# Side-chain swaps in a minibinder against a DUF982 protein

A positively charged arginine sits on a target loop, just ahead of a helix that lines the binding site. The target is a DUF982 domain-containing protein from Mesorhizobium, and an 84-residue minibinder faces it with two helices.

Target sequence: MRDRMFFTPVAVSVGAGHKRMIASLSDMHEFLTEFPPSRRRLSYGAAVRACEAARAEEIAAESARDALITFAVTAGILWPADQPIVSVKPAVRGHSGFAG

Starting binder: NVPETEAAIDAVDALAAGIELTDIAFAAERNRLRKAGGEPRYPEPIRKLSEGLSTLRPIFEALLRIFRALQRQLARDRAERAAQ

Modelled complex:
Amino acid sequence: MRDRMFFTPVAVSVGAGHKRMIASLSDMHEFLTEFPPSRRRLSYGAAVRACEAARAEEIAAESARDALITFAVTAGILWPADQPIVSVKPAVRGHSGFAG
Amino acid sequence: NVPETEAAIDAVDALAAGIELTDIAFAAERNRLRKAGGEPRYPEPIRKLSEGLSTLRPIFEALLRIFRALQRQLARDRAERAAQ
């Protein structure tokens, strides 16, 4: 059975500043299986269904990618992390940019 | 604990999941009919509903991003209060 690839990988945050690339239906299935049950909302289930449907060739792989993105936004793990759409404040004037 | 923010996220998540499941069902049916040589025949109200639901996706994603930002702000405020 041939693994189906996305045109563009989806990057998700997996904690501690680490990025995980999800480039295929196999990667998507593996990631969803690892996702903690206590954090699974309804969009997780929709992503699982989309992945199953795409692996069964009932829908396009890109459609499963869309479901993955919706789940990742809901879970707050889409890379880069969610940012307010409000303006970015001017940078704090920290002339020692390595403080911290 | 921020029960109102979590409830709002749960509500928007349920709406987004419903839209996604509907989109999957329509895409699967269209693909089946194409493979069988047929043409998808959706009643007009169903097709319009599917199209309308698809335009709502970016709105729900924006709402989820706003609620996630609100959660981060409340967590910062809680941490500040606990510190003094």
């Amino acid at each position: 059975m041939r693994d189906r690839m996305f045109f563009t990988p989806v990057a998700v945050s997996v904690g501690a500043g680490h990025k995980r690339m999800i480039a295929s239906l196999s990667d998507m299935h593996e990631f969803l299986t690892e996702f903690p049950p206590s954090r699974r909302r309804l969009s997780y289930g929709a992503a699982v269904r989309a992945c199953e449907a795409a692996r069964a060739e009932e829908i396009a792989a890109e459609s499963a990618r869309d479901a993955l993105i919706t789940f990742a936004v809901t879970a707050g793990i889409l890379w880069p992390a969610d940012q307010p759409i409000v303006s970015v404040k001017p940078a704090v004037r920290g002339h020692s940019g390595f403080a911290g | 604990n921020v029960p109102e923010t979590e409830a709002a996220i749960d509500a928007v998540d349920a709406l987004a999941a419903g839209i996604e499941l509907t989109d999957i069902a329509f895409a699967a049916e269209r693909n089946r009919l194409r493979k069988a040589g047929g043409e998808p025949r959706y009643p007009e109200p169903i097709r319009k509903l599917s199209e309308g639901l698809s335009t709502l996706r970016p709105i729900f994603e924006a709402l989820l991003r706003i609620f996630r930002a609100l959660q981060r702000q409340l967590a910062r405020d809680r941490a500040e209060r606990a510190a003094q």

All structures and outcomes here are computed predictions, untested by experiment. Each variant is made from, and compared with, the current lead, which changes only where stated. Residues belong to the binder unless marked as the target's.

## Variant 1

Q: Does p.Ala27Asn make the binder bind better?

A: No, predicted binding stays about the same. In helix 1, alanine and asparagine alike only graze target Glu58 and Ile59. New polar contacts from Arg57 and Glu61 bring no evident benefit.

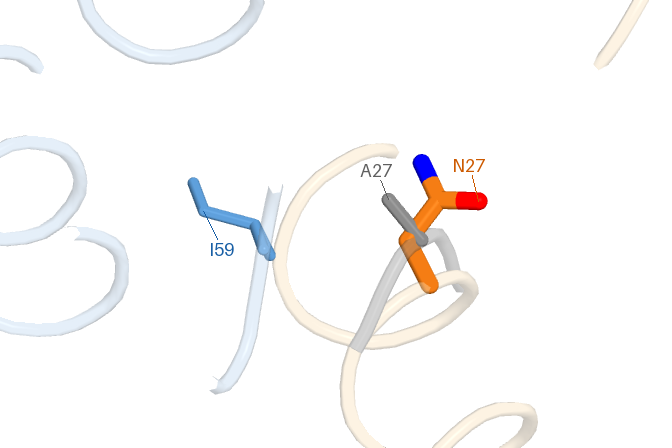
The p.Ala27Asn swap near target Ile59, with the old side chain gray, the new one orange and the target blue. The close-ups each come from a single predicted structure, whose polar contacts are dashed; some don't hold up in repeat predictions, and the text doesn't count them.

## Variant 2

Q: Would p.Ala17Glu with p.Arg32Lys strengthen the grip?

A: No, the predicted grip weakens, leaving no reliable pose. Ala17 rests against target Leu42 and Ser43, where a charged glutamate may fit poorly. Arg32 only brushes target Glu58, though either swap could contribute.

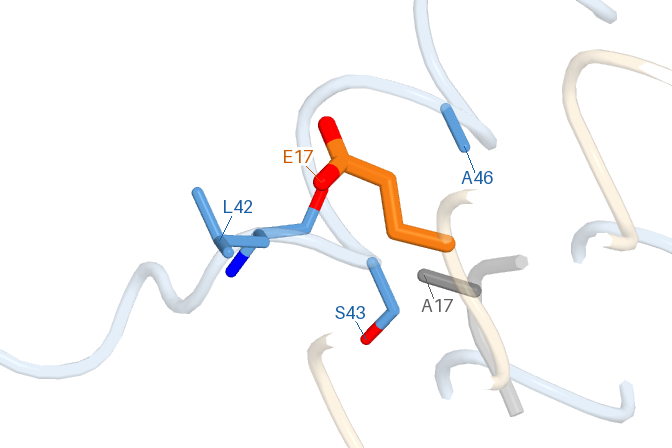
The p.Ala17Glu swap beside target Leu42, Ser43 and Ala46.

## Variant 3

Q: How does p.Ala17Leu with p.Arg72Ala rate for binding?

A: Very harmful, by prediction, and the binder's placement becomes uncertain. Arg72 hardly reaches target Asp82, so leucine crowding target Leu42 and Ser43 seems the likelier cause.

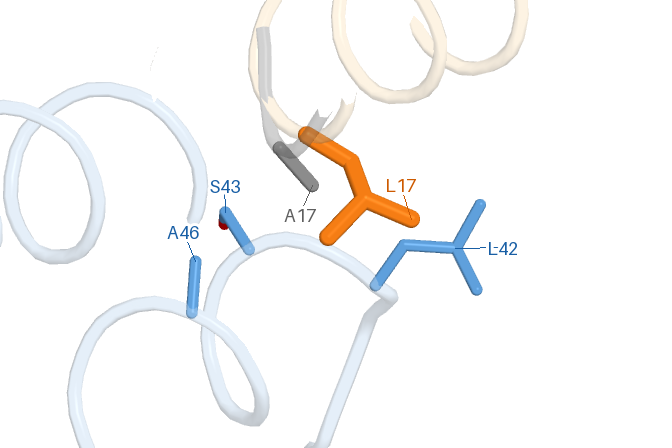
The p.Ala17Leu swap beside target Leu42, Ser43 and Ala46.

## Variant 4

Q: How would p.Leu21Glu with p.Arg65Phe change the interaction?

A: It is predicted to weaken, with no dependable pose. In the current lead, Leu21 lies against target Ala46 and Arg49, and Arg65 against target Val73. Glutamate may sacrifice useful nonpolar contact, despite the positive charge nearby.

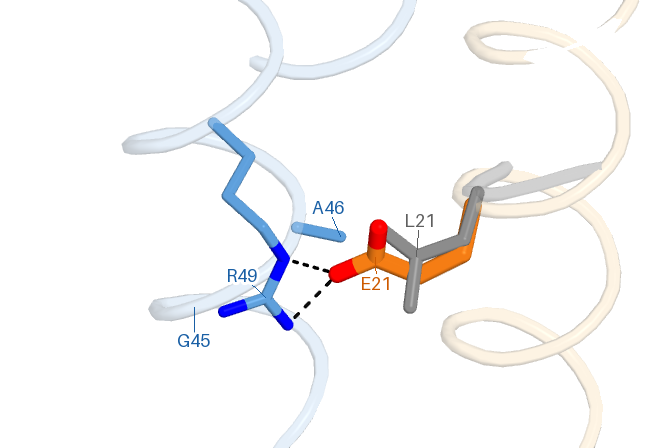
The p.Leu21Glu swap near target Gly45, Ala46 and Arg49.

## Variant 5

Q: Does p.Arg32Asn improve binding?

A: No, modelled binding is about level. The shorter side chain gives up a glancing touch on target Glu58, suggesting that this helix 1 position contributes little.

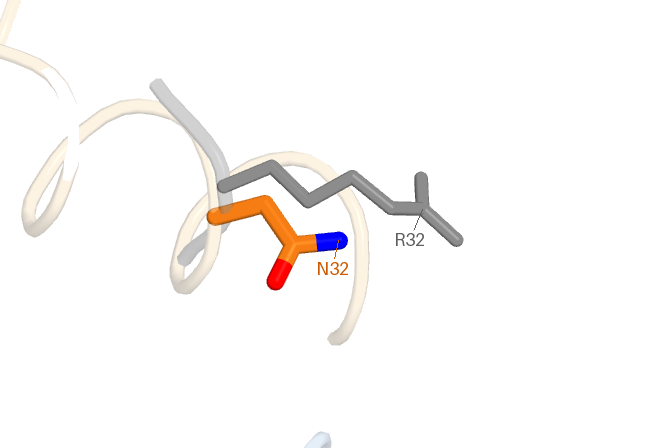
The p.Arg32Asn swap, with the old binder overlaid on the new pose and no target residue close enough to draw.

## Variant 6

Q: Would p.Asp13Ile with p.Ala14Leu tighten the grip?

A: No, the predicted grip is far weaker, and no clear pose emerges. Asp13 hydrogen-bonds to the backbone of target Leu42 and Ser43 and to that serine's side chain. Aspartate suits such a helix start, whereas isoleucine's side chain cannot hydrogen-bond. Enlarging Ala14, which skims target Leu42, may also hurt.

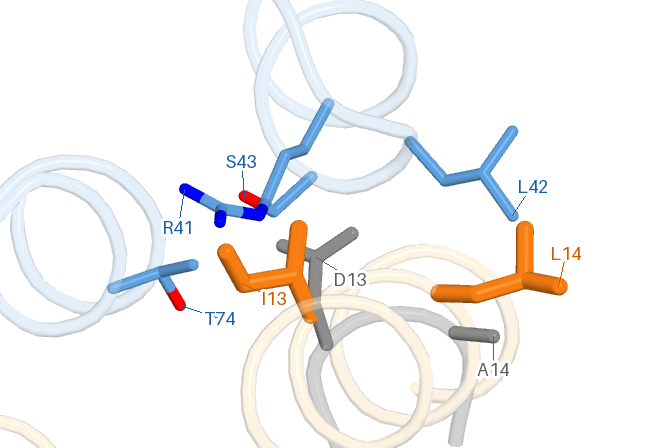
The p.Asp13Ile and p.Ala14Leu swaps, overlaid on the earlier pose, with target Arg41, Leu42, Ser43 and Thr74.

## Variant 7

Q: How does p.Ala16Leu with p.Phe67Met rate?

A: Beneficial, by prediction, and this becomes the current lead. Leu16 settles against target Thr70, which alanine scarcely reaches, plausibly burying more surface. Neither residue at position 67 holds a target contact here. Glu61 also gains a hydrogen bond to target Thr70, and Arg72 a salt bridge to target Asp82, so the credit cannot be divided.

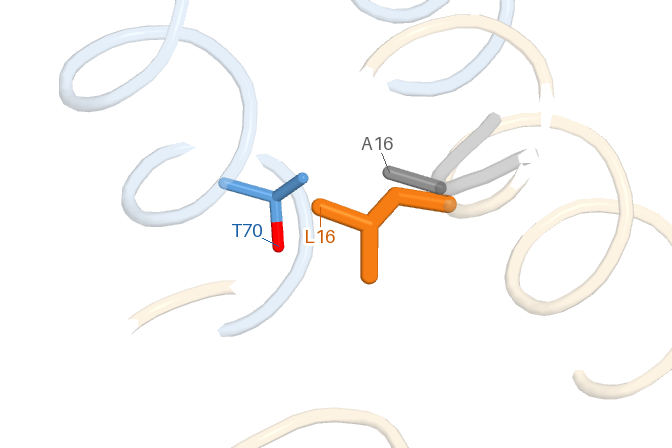
The p.Ala16Leu swap beside target Thr70.

## Variant 8

Q: What would p.Arg57Gln with p.Leu64Asp do to the interaction?

A: It is expected to weaken sharply, leaving the pose unresolved. In helix 2, Leu64 covers target Val73 and Thr74, where burying aspartate's charge is probably costly. Arg57 makes only light contact with target Asp66, Ala67 and Thr70.

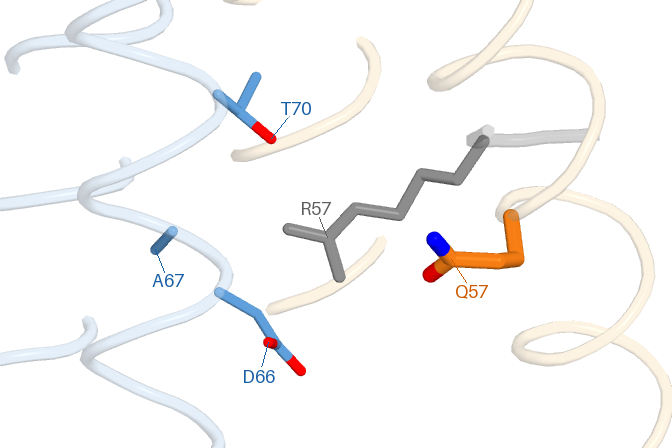
The p.Arg57Gln swap, overlaid on the earlier pose, with target Asp66, Ala67 and Thr70.

## Variant 9

Q: Does p.Leu21Lys with p.Arg68Lys improve binding?

A: No, predicted binding is far worse, without a trustworthy pose. Lysine at 21 would put positive charge beside target Arg49. Replacing Arg68 also risks its hydrogen bond to the backbone of target Thr74.

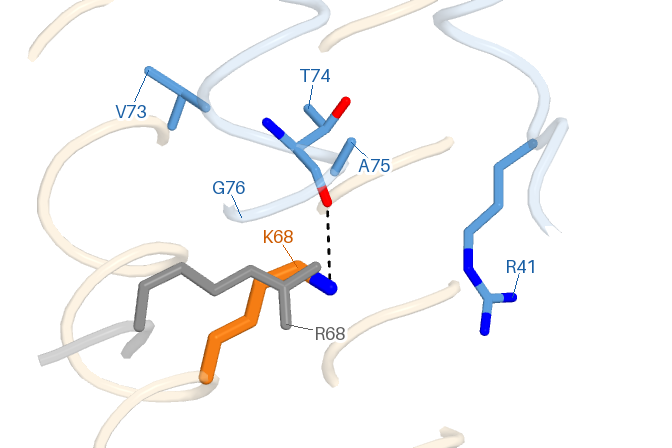
The p.Arg68Lys swap near target Arg41, Thr74 and Gly76.

## Variant 10

Q: Would p.Ala17Leu with p.Glu20Asn strengthen the grip?

A: No, the modelled grip weakens greatly, and placement is uncertain. Leucine may again be too bulky beside target Leu42, while asparagine may disturb the contacts Glu20 makes with target Ala46, Ala67 and Thr70.

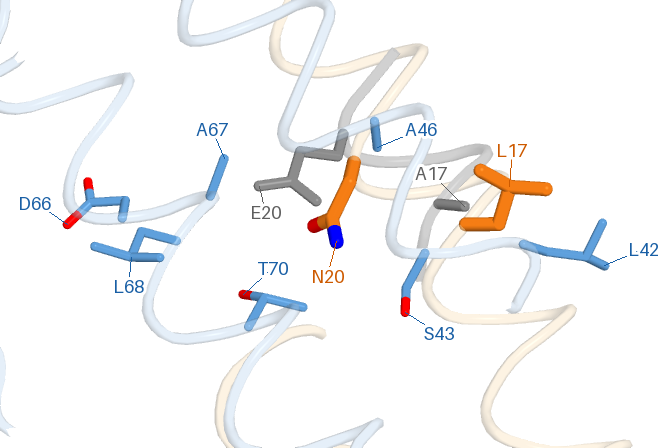
The p.Glu20Asn and p.Ala17Leu swaps with target Leu42, Ala46, Ala67 and Thr70.

## Variant 11

Q: How does p.Ala27Lys with p.Arg65Leu rate?

A: Neutral, by prediction. Position 27 trades contact with target Ile59 for a hydrogen bond to target Ser63. Leu65 meets target Val73 as arginine does, suggesting that this contact needs no charge.

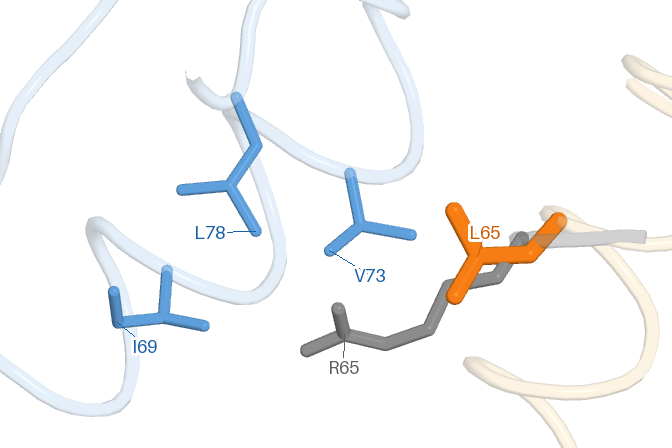
The p.Arg65Leu swap near target Ile69, Val73 and Leu78.

## Variant 12

Q: How would p.Asp13Leu with p.Arg72His change the interaction?

A: It is predicted to weaken severely, with no settled pose. Leucine resembles aspartate in shape but cannot supply its hydrogen bonds to target Leu42, Ser43 and Thr74. Histidine may also forfeit Arg72's salt bridge to target Asp82.

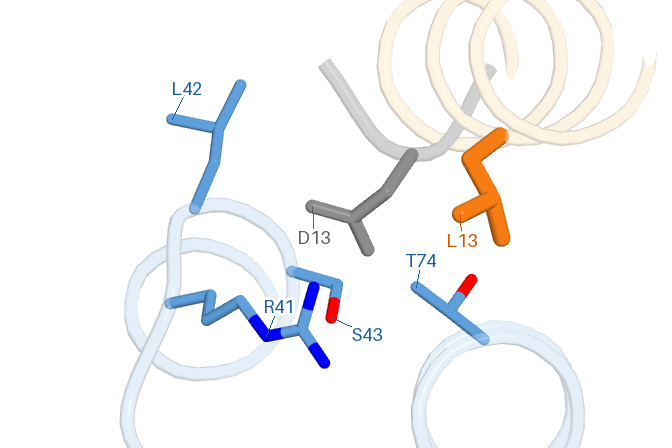
The p.Asp13Leu swap among target Arg41, Leu42, Ser43 and Thr74.

## Variant 13

Q: Does p.Asp10Tyr with p.Asp13His make binding better?

A: No, computed binding falls steeply, and the pose is unreliable. Asp10 forms a salt bridge with target Arg41, which Asp13 also touches. Replacing both acids with rings probably undoes the charge pairing and neighbouring hydrogen bonds.

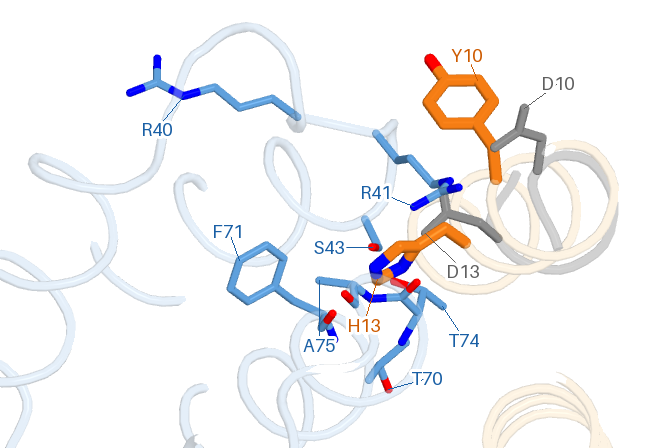
The p.Asp13His and p.Asp10Tyr swaps, overlaid on the earlier pose, with target Arg41, Ser43 and Thr74.

## Variant 14

Q: Would p.Leu16Val with p.Leu21Gly firm up the grip?

A: No, the predicted grip is much weaker, with no convincing placement. Both swaps remove nonpolar bulk, facing target Thr70 at position 16 and target Ala46 and Arg49 at 21. Glycine may also destabilize helix 1.

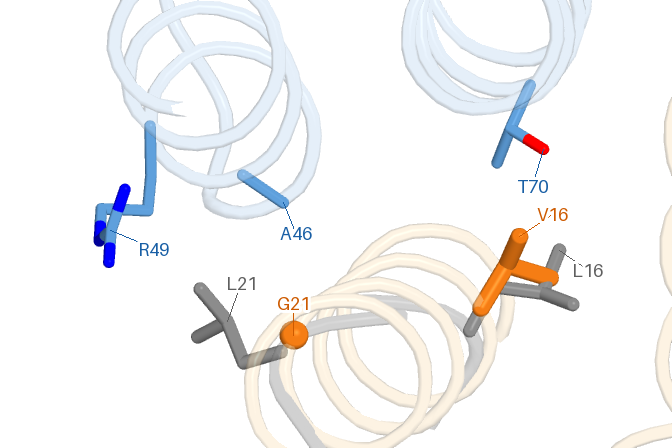
The p.Leu16Val and p.Leu21Gly swaps, overlaid on the earlier pose, with target Ala46, Arg49 and Thr70.

## Variant 15

Q: How does p.Ile24Val with p.Arg68Gln rate?

A: Most likely neutral for predicted binding, although the pose shifts. Val24 still meets target Ala50 and Ile59 but loses target Arg49. Gln68 keeps the hydrogen bond to the backbone of target Thr74 and removes a like charge near target Arg41. Gains and losses may cancel.

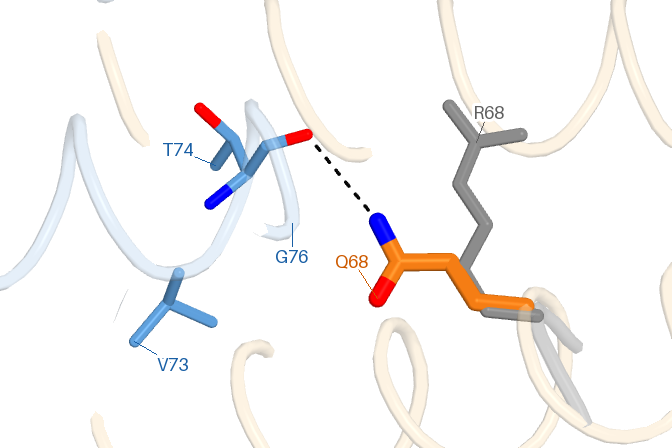
The p.Arg68Gln swap near target Val73, Thr74 and Gly76, with the old binder overlaid on the new pose.

## Variant 16

Q: How would p.Glu20Val with p.Asp23Gln change the interaction?

A: It is predicted to strengthen greatly, making this the current lead. Val20 touches target Ala46, Ala67 and Thr70 just as glutamate does, but this methyl-rich patch probably prefers an uncharged partner. Position 23 has no lasting target contact before or after, though removing its charge could also help.

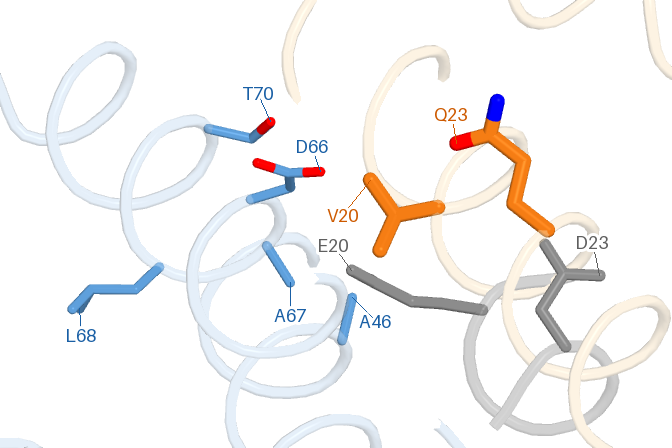
The p.Glu20Val and p.Asp23Gln swaps with target Ala46, Asp66, Ala67 and Thr70.

## Variant 17

Q: Does p.Ala17Ile with p.Leu21Ile improve binding?

A: No, predicted binding is worse. Ile17 still touches target Leu42 and Ser43, but Ile21 loses target Ala46 and Arg49. The binder shifts, gaining helix 2 contacts while losing Glu6's salt bridge to target Arg41 and Asp13's hydrogen bond to target Leu42. Extra bulk or altered branching may displace helix 1.

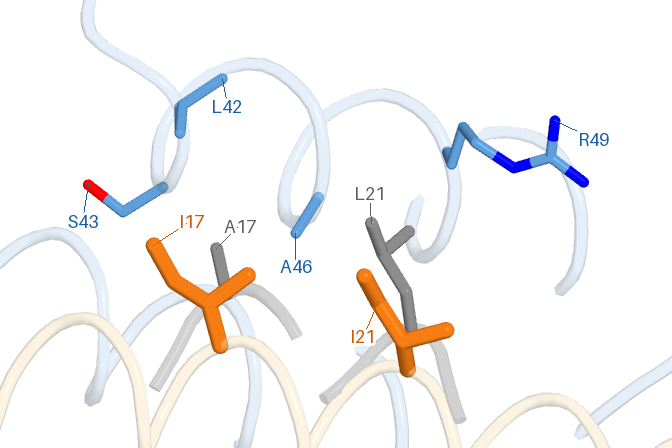
The p.Ala17Ile and p.Leu21Ile swaps with target Leu42, Ser43, Ala46 and Arg49.

## Variant 18

Q: Would p.Phe60Arg strengthen the grip?

A: Yes, the predicted grip is far stronger, and this becomes the current lead. Phe60 has no stable target contact, whereas Arg60 lies against target Asp66, plausibly helped by their opposite charges. The pose shifts, and Gln23, Ile24 and Ala27 all meet target Phe98, which may outweigh the hydrogen bonds lost by Arg57 and Glu61.

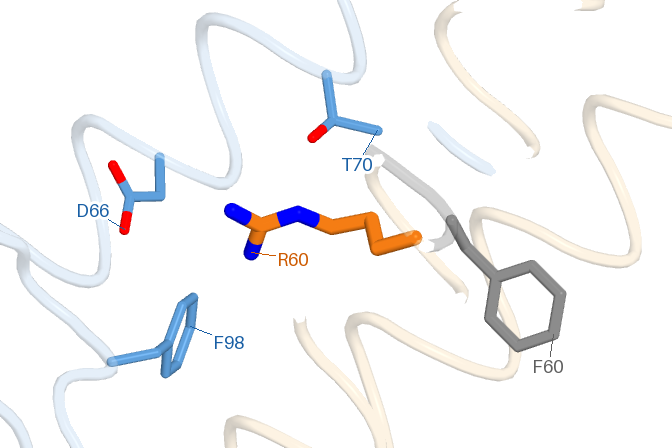
The p.Phe60Arg swap near target Asp66, Thr70 and Phe98.

## Variant 19

Q: How does p.Arg57Pro rate?

A: Neutral, by prediction, so it is not kept. Arg57 only skirts the target's tail, while Pro57 rests on target His95. Proline often disrupts helices, and the contacts do not explain its tolerance here.

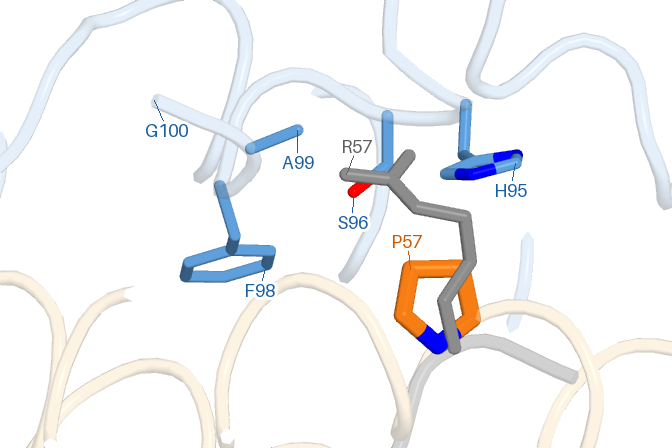
The p.Arg57Pro swap near target His95, Ser96 and Phe98.

## What this target wants

The best design overall is variant 18, predicted to bind far better than the start. It carries p.Ala16Leu, p.Glu20Val, p.Asp23Gln, p.Phe60Arg and p.Phe67Met.

Final binder: NVPETEAAIDAVDALLAGIVLTQIAFAAERNRLRKAGGEPRYPEPIRKLSEGLSTLRPIREALLRIMRALQRQLARDRAERAAQ

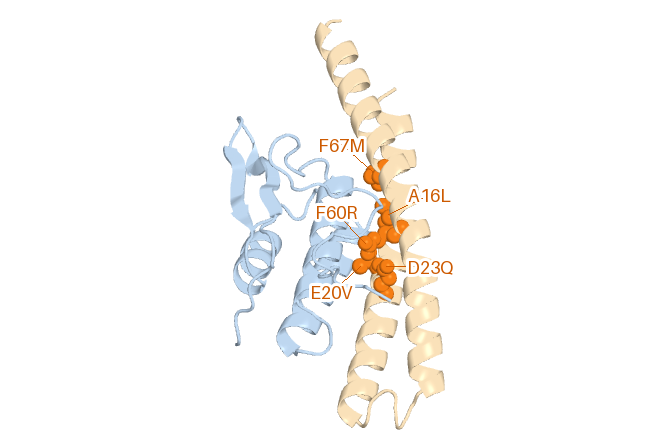
The final complex, with the target pale blue, the binder pale orange and side chains that differ from the start as orange spheres.

On helix 1, the predictions favor acids at 10 and 13, pairing with target Arg41 and hydrogen-bonding to the adjacent helix start. A nonpolar stripe follows: Leu16, a small Ala17, Val20, Leu21 and isoleucine or valine at 24. On helix 2, they favor Arg60 beside target Asp66 and a nonpolar Leu64 over target Thr70 and Val73. Positions 27, 32 and 57 each tolerate a swap made alone.

The predictions argue against replacing Asp13, enlarging Ala17, charging or reshaping Leu21, and putting an acid at 64. These warnings all come from paired swaps, so each position's share remains an inference.